# A nanobody against a MoaD/ThiS family protein

The nanobody covers a patch of strands and neighbouring loops on a MoaD/ThiS family protein from a Thermoproteota archaeon. The strands present largely hydrophobic side chains, while the loops mix polar and charged residues with an exposed tryptophan. All structures and outcomes here come from computation, and none has been measured in an experiment.

Target sequence: MKVRFKLFSIFREEAGASEVVVQIPEGSTILDAVKELARVKPRLKKRLLNGDGTLKRGFHLMRDQRWPKPDEKVRDGDLIVIFPPVGGG

Starting nanobody: QVQLVESGGGLVQAGGSLRLSCTASGYISSFYSVAWYRQAPGKERELVAAIYGDVITYYADSVKGRFTISRDNTKNTVSLQMDSLKPEDTAVYYCNAARRRGGFGDTEVFWGQGTQVTVSS

Co-folded model of the target and the binder:
């Protein structure tokens, strides 16, 4: 199944693309999708994942205008938006 | 409590323009994202445009180049300028705002009641 990542700011710059589509098995989670993104775009790994493979908390990851739990299942054709924290906030 | 109230909908001929406005009764500046969604009869609600943080904008491919989302935190409003309207843009348009309350999955989401936009051919 396909998951679309829209990447902004430093995430866009380090990926070299504003959008990355990943292919992952049926039944995959948000965390699985992020791991696949980090595999195809290795420069993102340290920004997205802790050393133990858990999701970092220093950025926003939105699906359906929500910040999902890492263990929530993704759906085919999901759009996931990744952007840095806003300043001054 | 935050309440979102949309305005500016109506009937317009194809090729025309409308400006939707959404006024919040709370502190809109605390939201990490604001958005417009639309729902046509018999279809699922779809994301039209969003502002993430203060400056990051997203547009659905179907409206890119024709619609412009903006926010004004001093007036506590979110707007959608819709130009070059097509009959396919006919839908109820909903204002949406979201903020993070804590850890993963802890998102607070608010919806308006919707405003009808009808584009005649």
């Amino acid at each position: 199944m396909k998951v679309r990542f829209k990447l902004f700011s430093i995430f866009r710059e380090e990926a070299g693309a504003s959008e990355v589509v990943v292919q992952i098995p049926e039944g995959s989670t948000i965390l699985d999708a992020v791991k696949e993104l980090a595999r195809v775009k290795p420069r993102l790994k340290k920004r997205l994942l802790n050393g133990d493979g858990t999701l970092k908390r220093g950025f926003h990851l939105m699906r359906d205008q929500r910040w999902p739990k890492p263990d929530e299942k993704v759906r085919d054709g999901d759009l996931i938006v990744i952007f840095p924290p806003v300043g001054g906030g | 409590q935050v309440q979102l109230v949309e305005s500016g909908g109506g009937l317009v001929q194809a090729g025309g323009s409308l400006r939707l406005s959404c006024t919040a009764s709370g502190y809109i500046s605390s939201f990490y994202s604001v958005a417009w969604y639309r729902q046509a009869p018999g279809k699922e609600r779809e994301l039209v445009a969003a502002i993430y943080g203060d400056v990051i904008t997203y547009y659905a491919d179907s409206v890119k180049g024709r619609f412009t989302i903006s926010r004004d935190n001093t007036k506590n409003t979110v707007s959608l300028q819709m130009d070059s309207l097509k009959p396919e843009d006919t839908a109820v348009y909903y204002c949406n705002a979201a903020r993070r309350r804590g850890g993963f999955g802890d998102t607070e989401v608010f919806w308006g009641q919707g405003t009808q936009v009808t584009v005649s051919s």

Numbering runs sequentially along each chain and follows no antibody scheme. Mutations are always in the binder. Each trial is built on and compared with the reference, the best design so far, which begins as the starting nanobody.

## Trial 1: p.Gly105Trp and p.Thr107Lys

In CDR3, Gly105 and Thr107 hydrogen-bond to the backbone of target Trp67, and Thr107 also leans on target Arg66. The variant scores below the reference. It has no reliable pose, but tryptophan may disturb the backbone pairing, and lysine may repel the arginine.

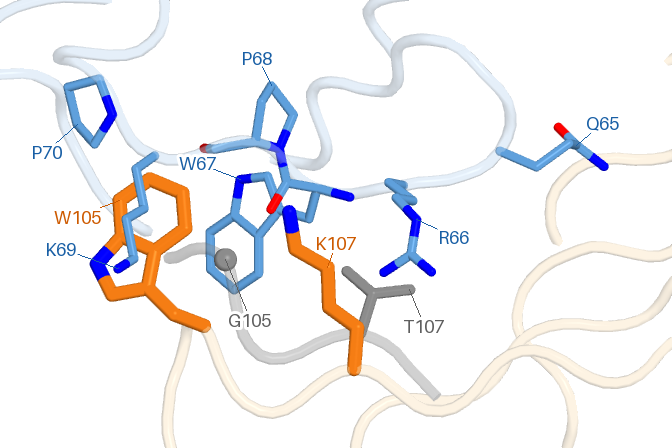
p.Gly105Trp and p.Thr107Lys overlaid on the earlier pose near target Arg66 and Trp67, with old side chains gray, new ones orange and target residues blue. These views use one predicted model apiece and draw its polar contacts as dashes; the description keeps to bonds found in a majority of the models.

## Trial 2: p.Val34Ser, p.Phe104Leu and p.Val109Trp

Val34 in CDR1 grazes target Gln65, and Val109 in CDR3 grazes Gln65 and Arg66. Phe104 lies against target Leu55, Arg57, Trp67 and Pro70. The combination is predicted to be deleterious. No dependable placement emerges, though leucine plausibly covers less of this patch than a ring does.

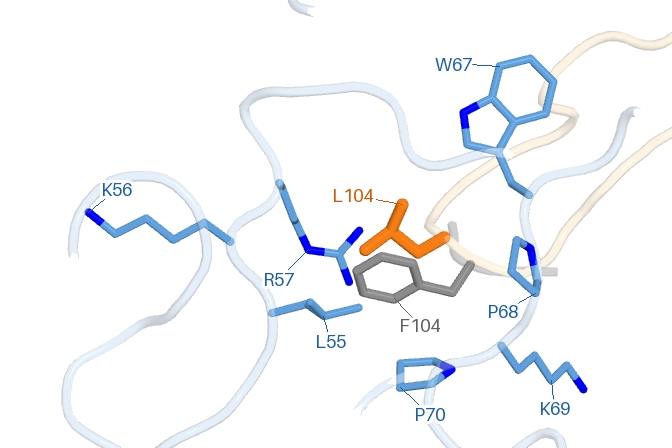
p.Phe104Leu near target Leu55, Arg57, Trp67 and Pro70.

## Trial 3: p.Phe31Tyr and p.Ile56Tyr

Phe31 in CDR1 makes no lasting contact, while Ile56 in CDR2 rests on target Phe8 and Phe83. Predicted binding is far stronger, and this variant becomes the reference.

Tyr56 keeps both phenylalanines and extends to target Ser9, Pro84 and Val86. Binder Ser33 and Tyr52 gain target Met62, Ala35 gains Gln65, and Phe104 leaves Arg57. Tyr31 stays off the target, so a broad ring at 56 is the likelier cause, although neither mutation is tested alone.

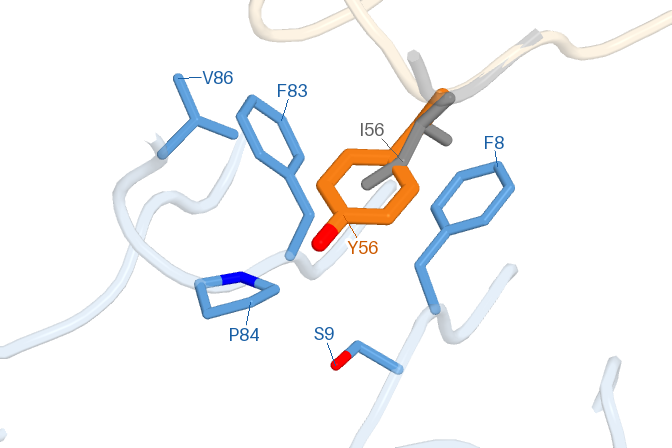
p.Ile56Tyr with target Phe8, Ser9, Phe83, Pro84 and Val86.

## Trial 4: p.Arg100Thr and p.Gly105Tyr

Arg100 in CDR3 touches target Trp67 near the like-charged Arg57, and Gly105 pairs with the Trp67 backbone. Together the mutations are expected to hurt. Thr100 retains Trp67, and Tyr105 spreads along target Trp67 to Pro70. However, the backbone bond disappears and binder Phe104 leaves target Leu55 and Pro70, losses that probably outweigh the new packing.

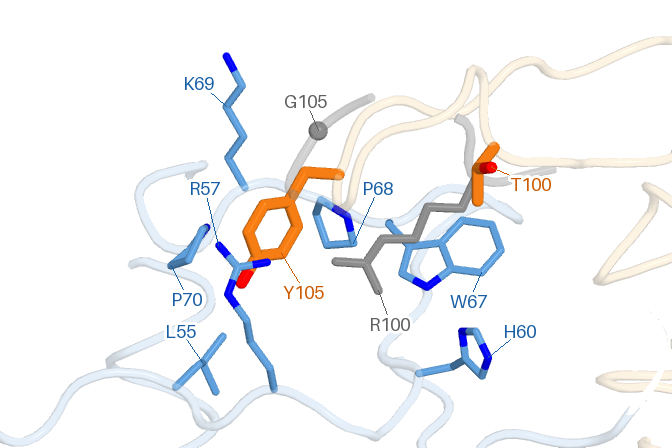
p.Gly105Tyr and p.Arg100Thr near target Arg57 and Trp67 to Pro70.

## Trial 5: p.Ser33Asp and p.Phe104Leu

Ser33 in CDR1 sits on target Met62 and hydrogen-bonds to Gln65, while Phe104 contacts target Leu55 and Pro70. This pair scores far below the reference. With no trustworthy pose, the cause is uncertain: a charge beside methionine may be costly, as may losing the ring at 104.

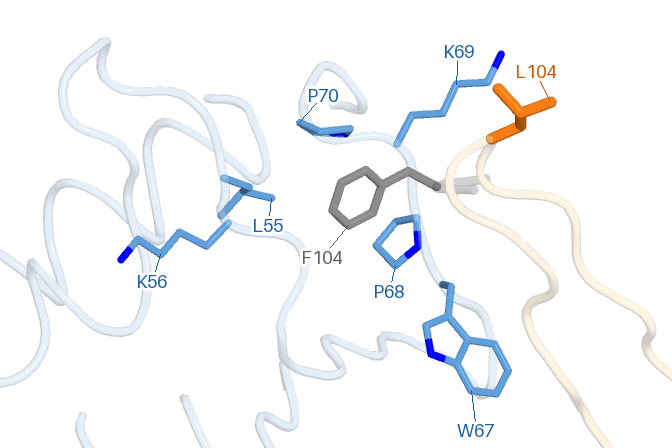
p.Phe104Leu overlaid on the earlier pose near target Leu55, Trp67 and Pro70.

## Trial 6: p.Ser33Ala, p.Tyr56Leu and p.Tyr58Glu

Ser33 meets target Met62 and Gln65. In CDR2, Tyr56 covers the patch around target Phe8 and Phe83, and Tyr58 lies on Lys6 and Leu79. The set is predicted to be strongly deleterious.

Ala33 keeps Met62 without the hydrogen bond, Leu56 reaches only Phe8, and Glu58 hardly meets its partners. Binder Asn96 and Ala98 also stop packing against target Gln65. Reduced aromatic coverage of the strands is the likely explanation.

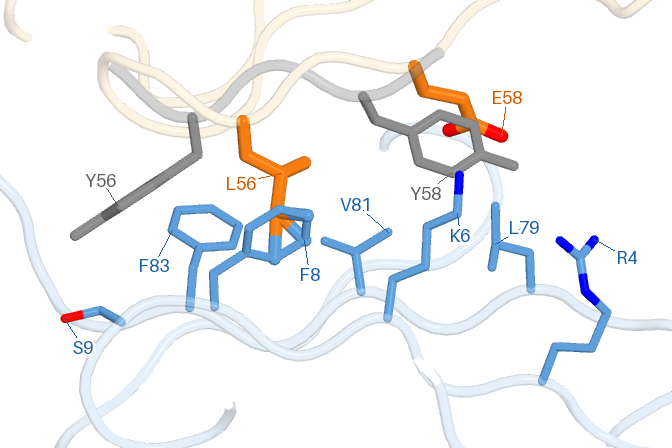
p.Tyr56Leu and p.Tyr58Glu near target Lys6, Phe8, Leu79 and Phe83.

## Trial 7: p.Tyr32Ala, p.Tyr58Glu and p.Arg100Pro

Tyr32 in CDR1 contacts target His60, Trp67, Phe83 and Val86, bonding to the Val86 backbone. Tyr58 rests on target Lys6 and Leu79, and Arg100 on Trp67. Predicted binding is weaker. Ala32 loses Val86 and Glu58 only brushes the strands, while Pro100 adds target His60. Gains elsewhere, including a bond from Tyr56 to target Ser9, apparently cannot offset the missing rings.

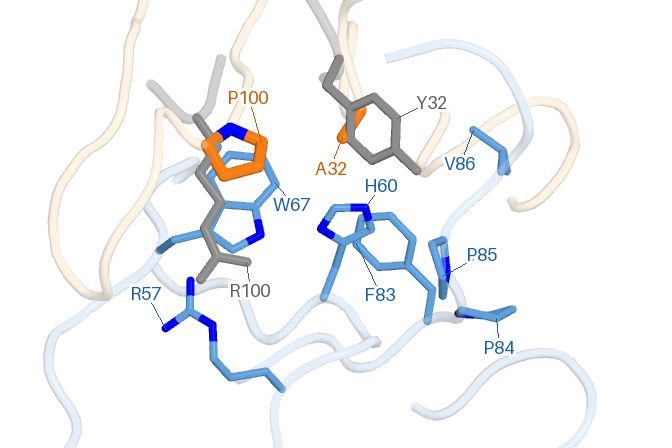
p.Tyr32Ala and p.Arg100Pro near target His60, Trp67, Phe83 and Val86.

## Trial 8: p.Arg100Lys, p.Phe104Trp and p.Val109Asn

Arg100 touches target Trp67 close to Arg57, Phe104 sits on Leu55 and Pro70, and Val109 leans on Arg66. These CDR3 mutations are expected to help, and all enter the reference.

Trp104 adds target Leu61 and Trp67, suggesting that the larger ring fills this hydrophobic patch more fully. Lys100 keeps Trp67 without the close approach to Arg57, and Asn109 hydrogen-bonds to the backbone of target Gln65. Any of these could contribute.

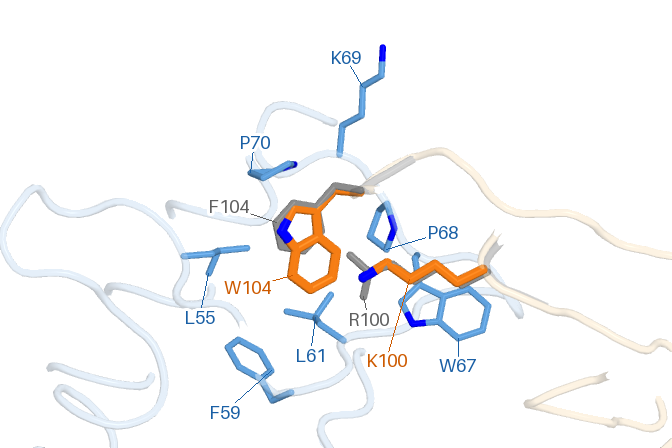
p.Phe104Trp and p.Arg100Lys near target Leu55, Leu61, Trp67 and Pro70.

## Trial 9: p.Ser33Gly, p.Arg99Asn and p.Gly105His

Ser33 engages target Met62 and Gln65, Arg99 in CDR3 skims Trp67, and Gly105 bonds to the Trp67 backbone. The result scores well below the reference. Gly33 only grazes Gln65, and Asn99 has no stable partner. His105 trades the backbone bond for contact with target Lys69, while binder Trp104 loses Pro70. Both CDR1 and CDR3 seem to lose their footing.

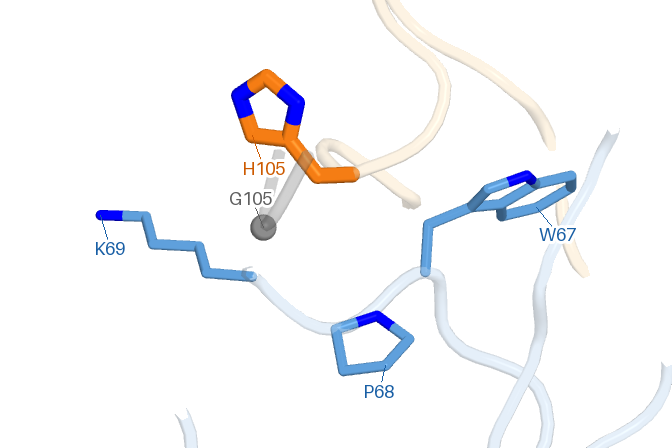
p.Gly105His beside target Trp67, Pro68 and Lys69.

## Trial 10: p.Ala35Tyr and p.Gly105Gln

Ala35 in CDR1 sits against target Gln65, and Gly105 pairs with Trp67. Binding is predicted to be much weaker. The pose is too uncertain to read, but both mutations add bulk where the binder may need to approach closely.

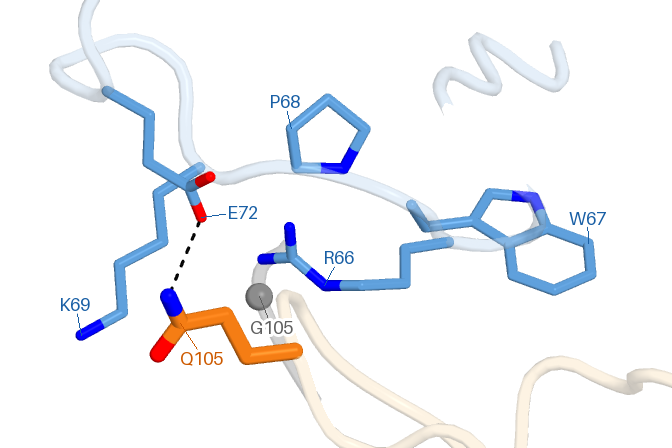
p.Gly105Gln near target Arg66 to Lys69.

## Trial 11: p.Tyr52Ser, p.Arg99Lys and p.Gly105Arg

Tyr52 in CDR2 covers target Met62, Val81 and Phe83, Arg99 brushes Trp67, and Gly105 bonds to the Trp67 backbone. The mutations are expected to hurt considerably. No credible pose results. Serine would leave hydrophobic surface uncovered, and arginine would bring bulk and positive charge to a loop already carrying target Arg66 and Lys69.

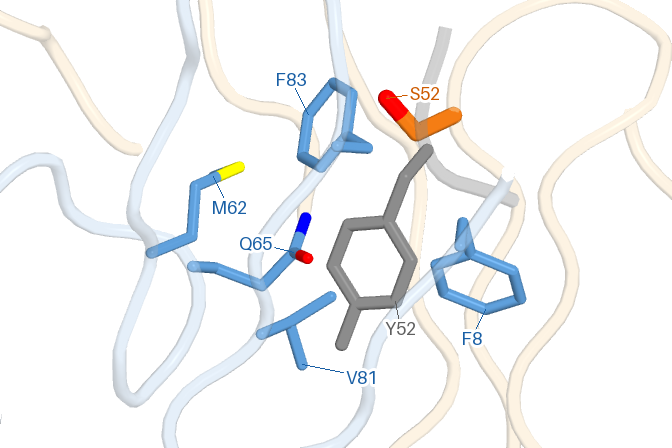
p.Tyr52Ser overlaid on the earlier pose near target Met62, Val81 and Phe83.

## Trial 12: p.Asp54Glu and p.Thr107Glu

Asp54 in CDR2 has no persistent contact, while Thr107 touches target Arg66 and Trp67 and bonds to the Trp67 backbone. The pair is predicted to be neutral, and the reference stays. Glu54 remains free, Glu107 keeps the threonine's contacts and adds a salt bridge to Arg66, and binder Ala98 gains Trp67. Exposed salt bridges often yield little, because both charges already interact well with water.

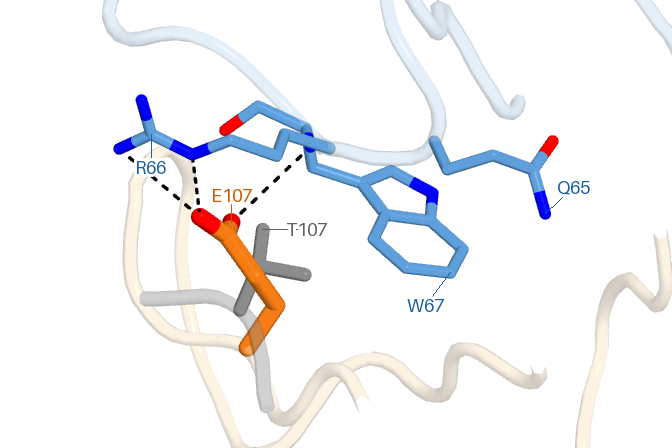
p.Thr107Glu beside target Gln65, Arg66 and Trp67.

## Trial 13: p.Tyr32Ser, p.Ser33Trp and p.Gly53Ser

In the current reference, Tyr32 has no consistent contact, Ser33 meets target Met62 and Gln65, and Gly53 in CDR2 skims Phe83 and Val86. The variant scores far below it.

Ser32 grazes target Trp67, Trp33 keeps Met62 but loses the Gln65 bond, and Ser53 bonds to the Pro84 backbone. Despite new contacts elsewhere, binder Ala35 leaves target Gln65, Tyr52 leaves Met62 and Tyr56 leaves Phe83. The tryptophan may be wedging its neighbours away.

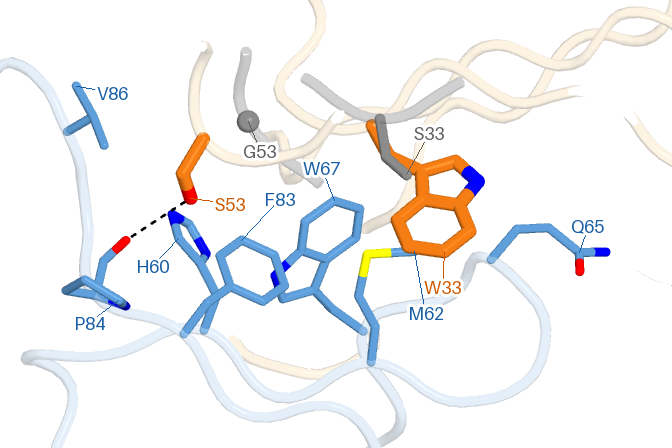
p.Ser33Trp and p.Gly53Ser near target Met62, Gln65, Phe83 and Pro84.

## Trial 14: p.Tyr58Ser, p.Gly105Ile and p.Thr107Val

Tyr58 lies on target Lys6 and Leu79, while Gly105 and Thr107 bond to the Trp67 backbone, with Thr107 also touching Arg66. This set is predicted to be highly deleterious. The binder finds no settled position, possibly because it loses a ring on the strands while branched isoleucine strains the loop pairing.

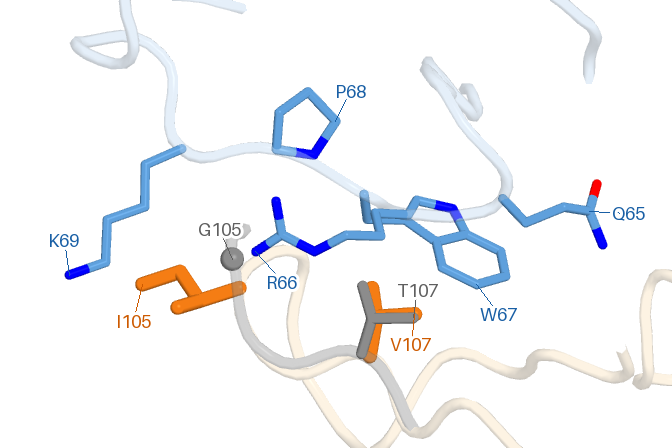
p.Thr107Val and p.Gly105Ile overlaid on the earlier pose near target Arg66 and Trp67.

## Trial 15: p.Ser33Asn and p.Tyr58Glu

Ser33 contacts target Met62 and bonds to Gln65, and Tyr58 spans target Lys6 and Leu79. Predicted binding is far weaker. Asn33 touches Met62 and Trp67 but drops the Gln65 bond, while Glu58 forms a salt bridge with Lys6 and gives up Leu79. The charge pair seems a poor exchange for what is lost.

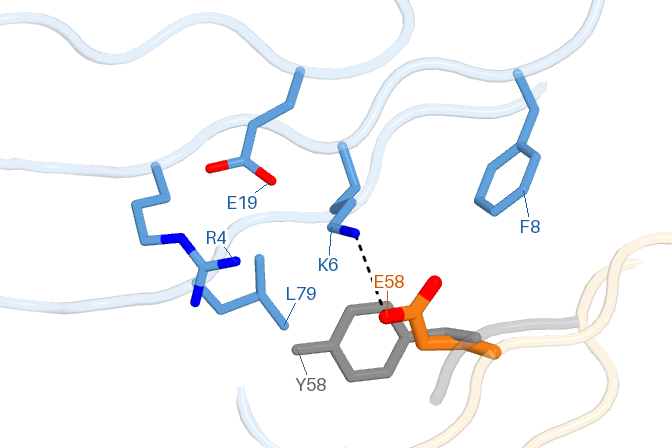
p.Tyr58Glu near target Arg4, Lys6 and Leu79.

## Trial 16: p.Ser33Ala, p.Thr57Ile, p.Gly103Asp and p.Thr107Asp

Ser33 engages target Met62 and Gln65, and Thr57 in CDR2 grazes Phe8. In CDR3, Gly103 has no regular partner, and Thr107 lies against target Arg66 and Trp67. The combination is predicted to be beneficial and becomes the reference.

Ala33 keeps Met62 and bonds to Gln65 through its own backbone, while Ile57 still only grazes Phe8. Asp103 forms a salt bridge with target Arg57, and Asp107 forms one with Arg66 while retaining the Trp67 bond. Binder Ala98 also gains Trp67. Since a similar bridge from 107 brings no net gain in trial 12, Asp103 is a plausible contributor, though it is not isolated.

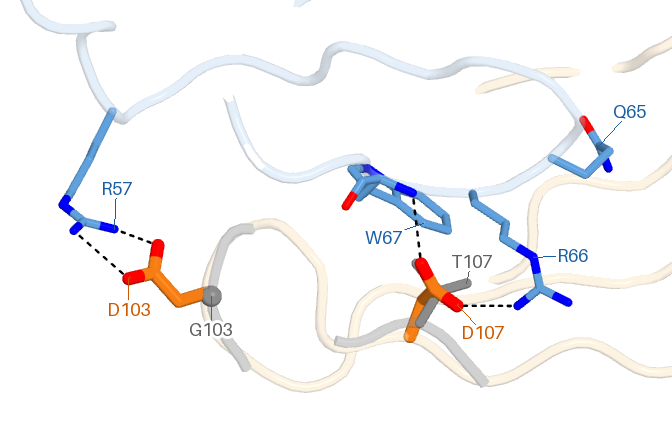
p.Thr107Asp and p.Gly103Asp near target Arg57, Arg66 and Trp67.

## Trial 17: p.Tyr56Leu, p.Tyr58Phe, p.Lys100Arg and p.Asp107Ser

Tyr56 covers target Phe8, Ser9, Phe83 and Pro84, and Tyr58 covers Lys6 and Leu79. Lys100 touches target Trp67, and Asp107 pairs with Arg66 and Trp67. These mutations are expected to hurt.

Phe58 preserves the tyrosine's contacts, but Leu56 loses Ser9 and Pro84. Arg100 again approaches target Arg57, Ser107 cannot form the salt bridge, and binder Ala98 leaves Trp67. Thinner packing and less favorable charges probably share the cost.

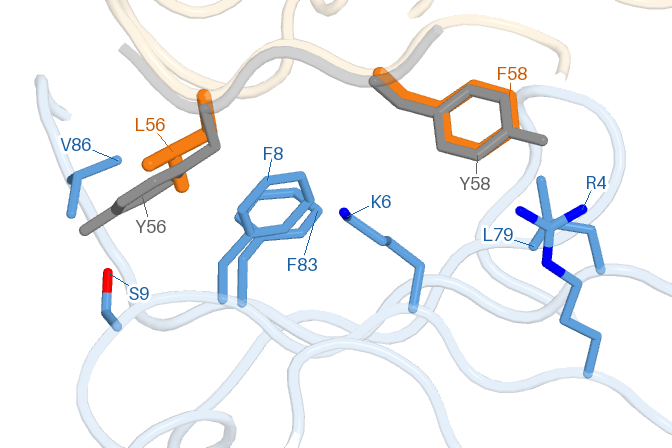
p.Tyr56Leu and p.Tyr58Phe near target Lys6, Phe8, Leu79 and Phe83.

## Trial 18: p.Tyr52Phe and p.Asp103Ala

Tyr52 rests on target Phe8, Met62, Val81 and Phe83, and Asp103 forms a salt bridge with target Arg57. The variant scores far below the reference.

The binder shifts: Phe52 leaves Phe8 and Val81 and gains target Gln65, and Ala103 scarcely reaches Arg57. Binder Leu47 and Val55 find new contacts, but Ala33 loses Met62, and Ala35 and framework Tyr37 lose Gln65. The hydroxyl, the salt bridge or both may help to position the binder.

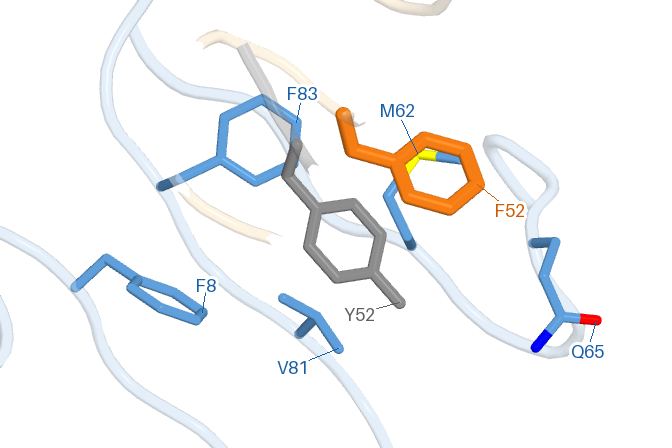
p.Tyr52Phe near target Phe8, Met62, Gln65, Val81 and Phe83.

## The resulting design

The best design overall comes from trial 16 and also carries the mutations of trials 3 and 8. It scores far above the starting nanobody, and its interface is predicted with confidence.

Final nanobody: QVQLVESGGGLVQAGGSLRLSCTASGYISSYYAVAWYRQAPGKERELVAAIYGDVYIYYADSVKGRFTISRDNTKNTVSLQMDSLKPEDTAVYYCNAARKRGDWGDDENFWGQGTQVTVSS

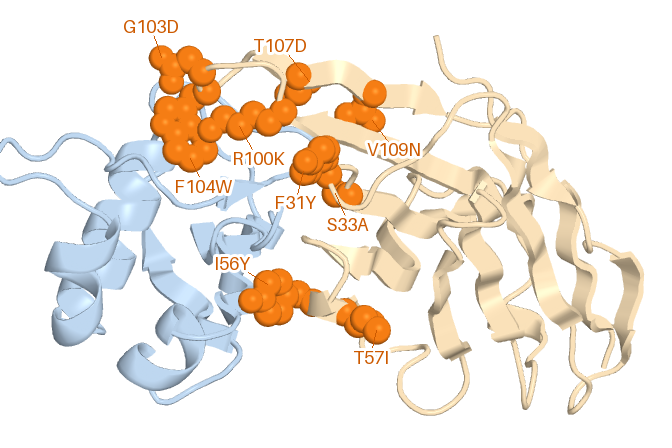
The final complex, with the target pale blue, the binder pale orange and side chains that differ from the start as orange spheres.

## What this target wants from a binder

On the strands, the predictions favor aromatic coverage from CDR2: Tyr52 over target Met62, Val81 and Phe83, Tyr56 around Phe8 and Pro84, and Tyr58 over Lys6 and Leu79. Near target Gln65 they favor small side chains, alanine or serine at binder position 33 and alanine at 35, with Tyr37, Asn96, Ala98 and Asn109 completing the contact.

In CDR3 they favor Trp104 against target Leu55, Leu61, Trp67 and Pro70, and Gly105 pairing with the Trp67 backbone. Lys100 packs on Trp67, while Asp103 and Asp107 complement target Arg57 and Arg66, although an acid at 107 shows no clear benefit of its own.

The predictions disfavor replacing Gly105, adding bulk or charge at 33, putting leucine at 56 or 104, and exchanging a CDR2 ring for a small or acidic residue. Every trial combines mutations, so these preferences are inferred from patterns across variants.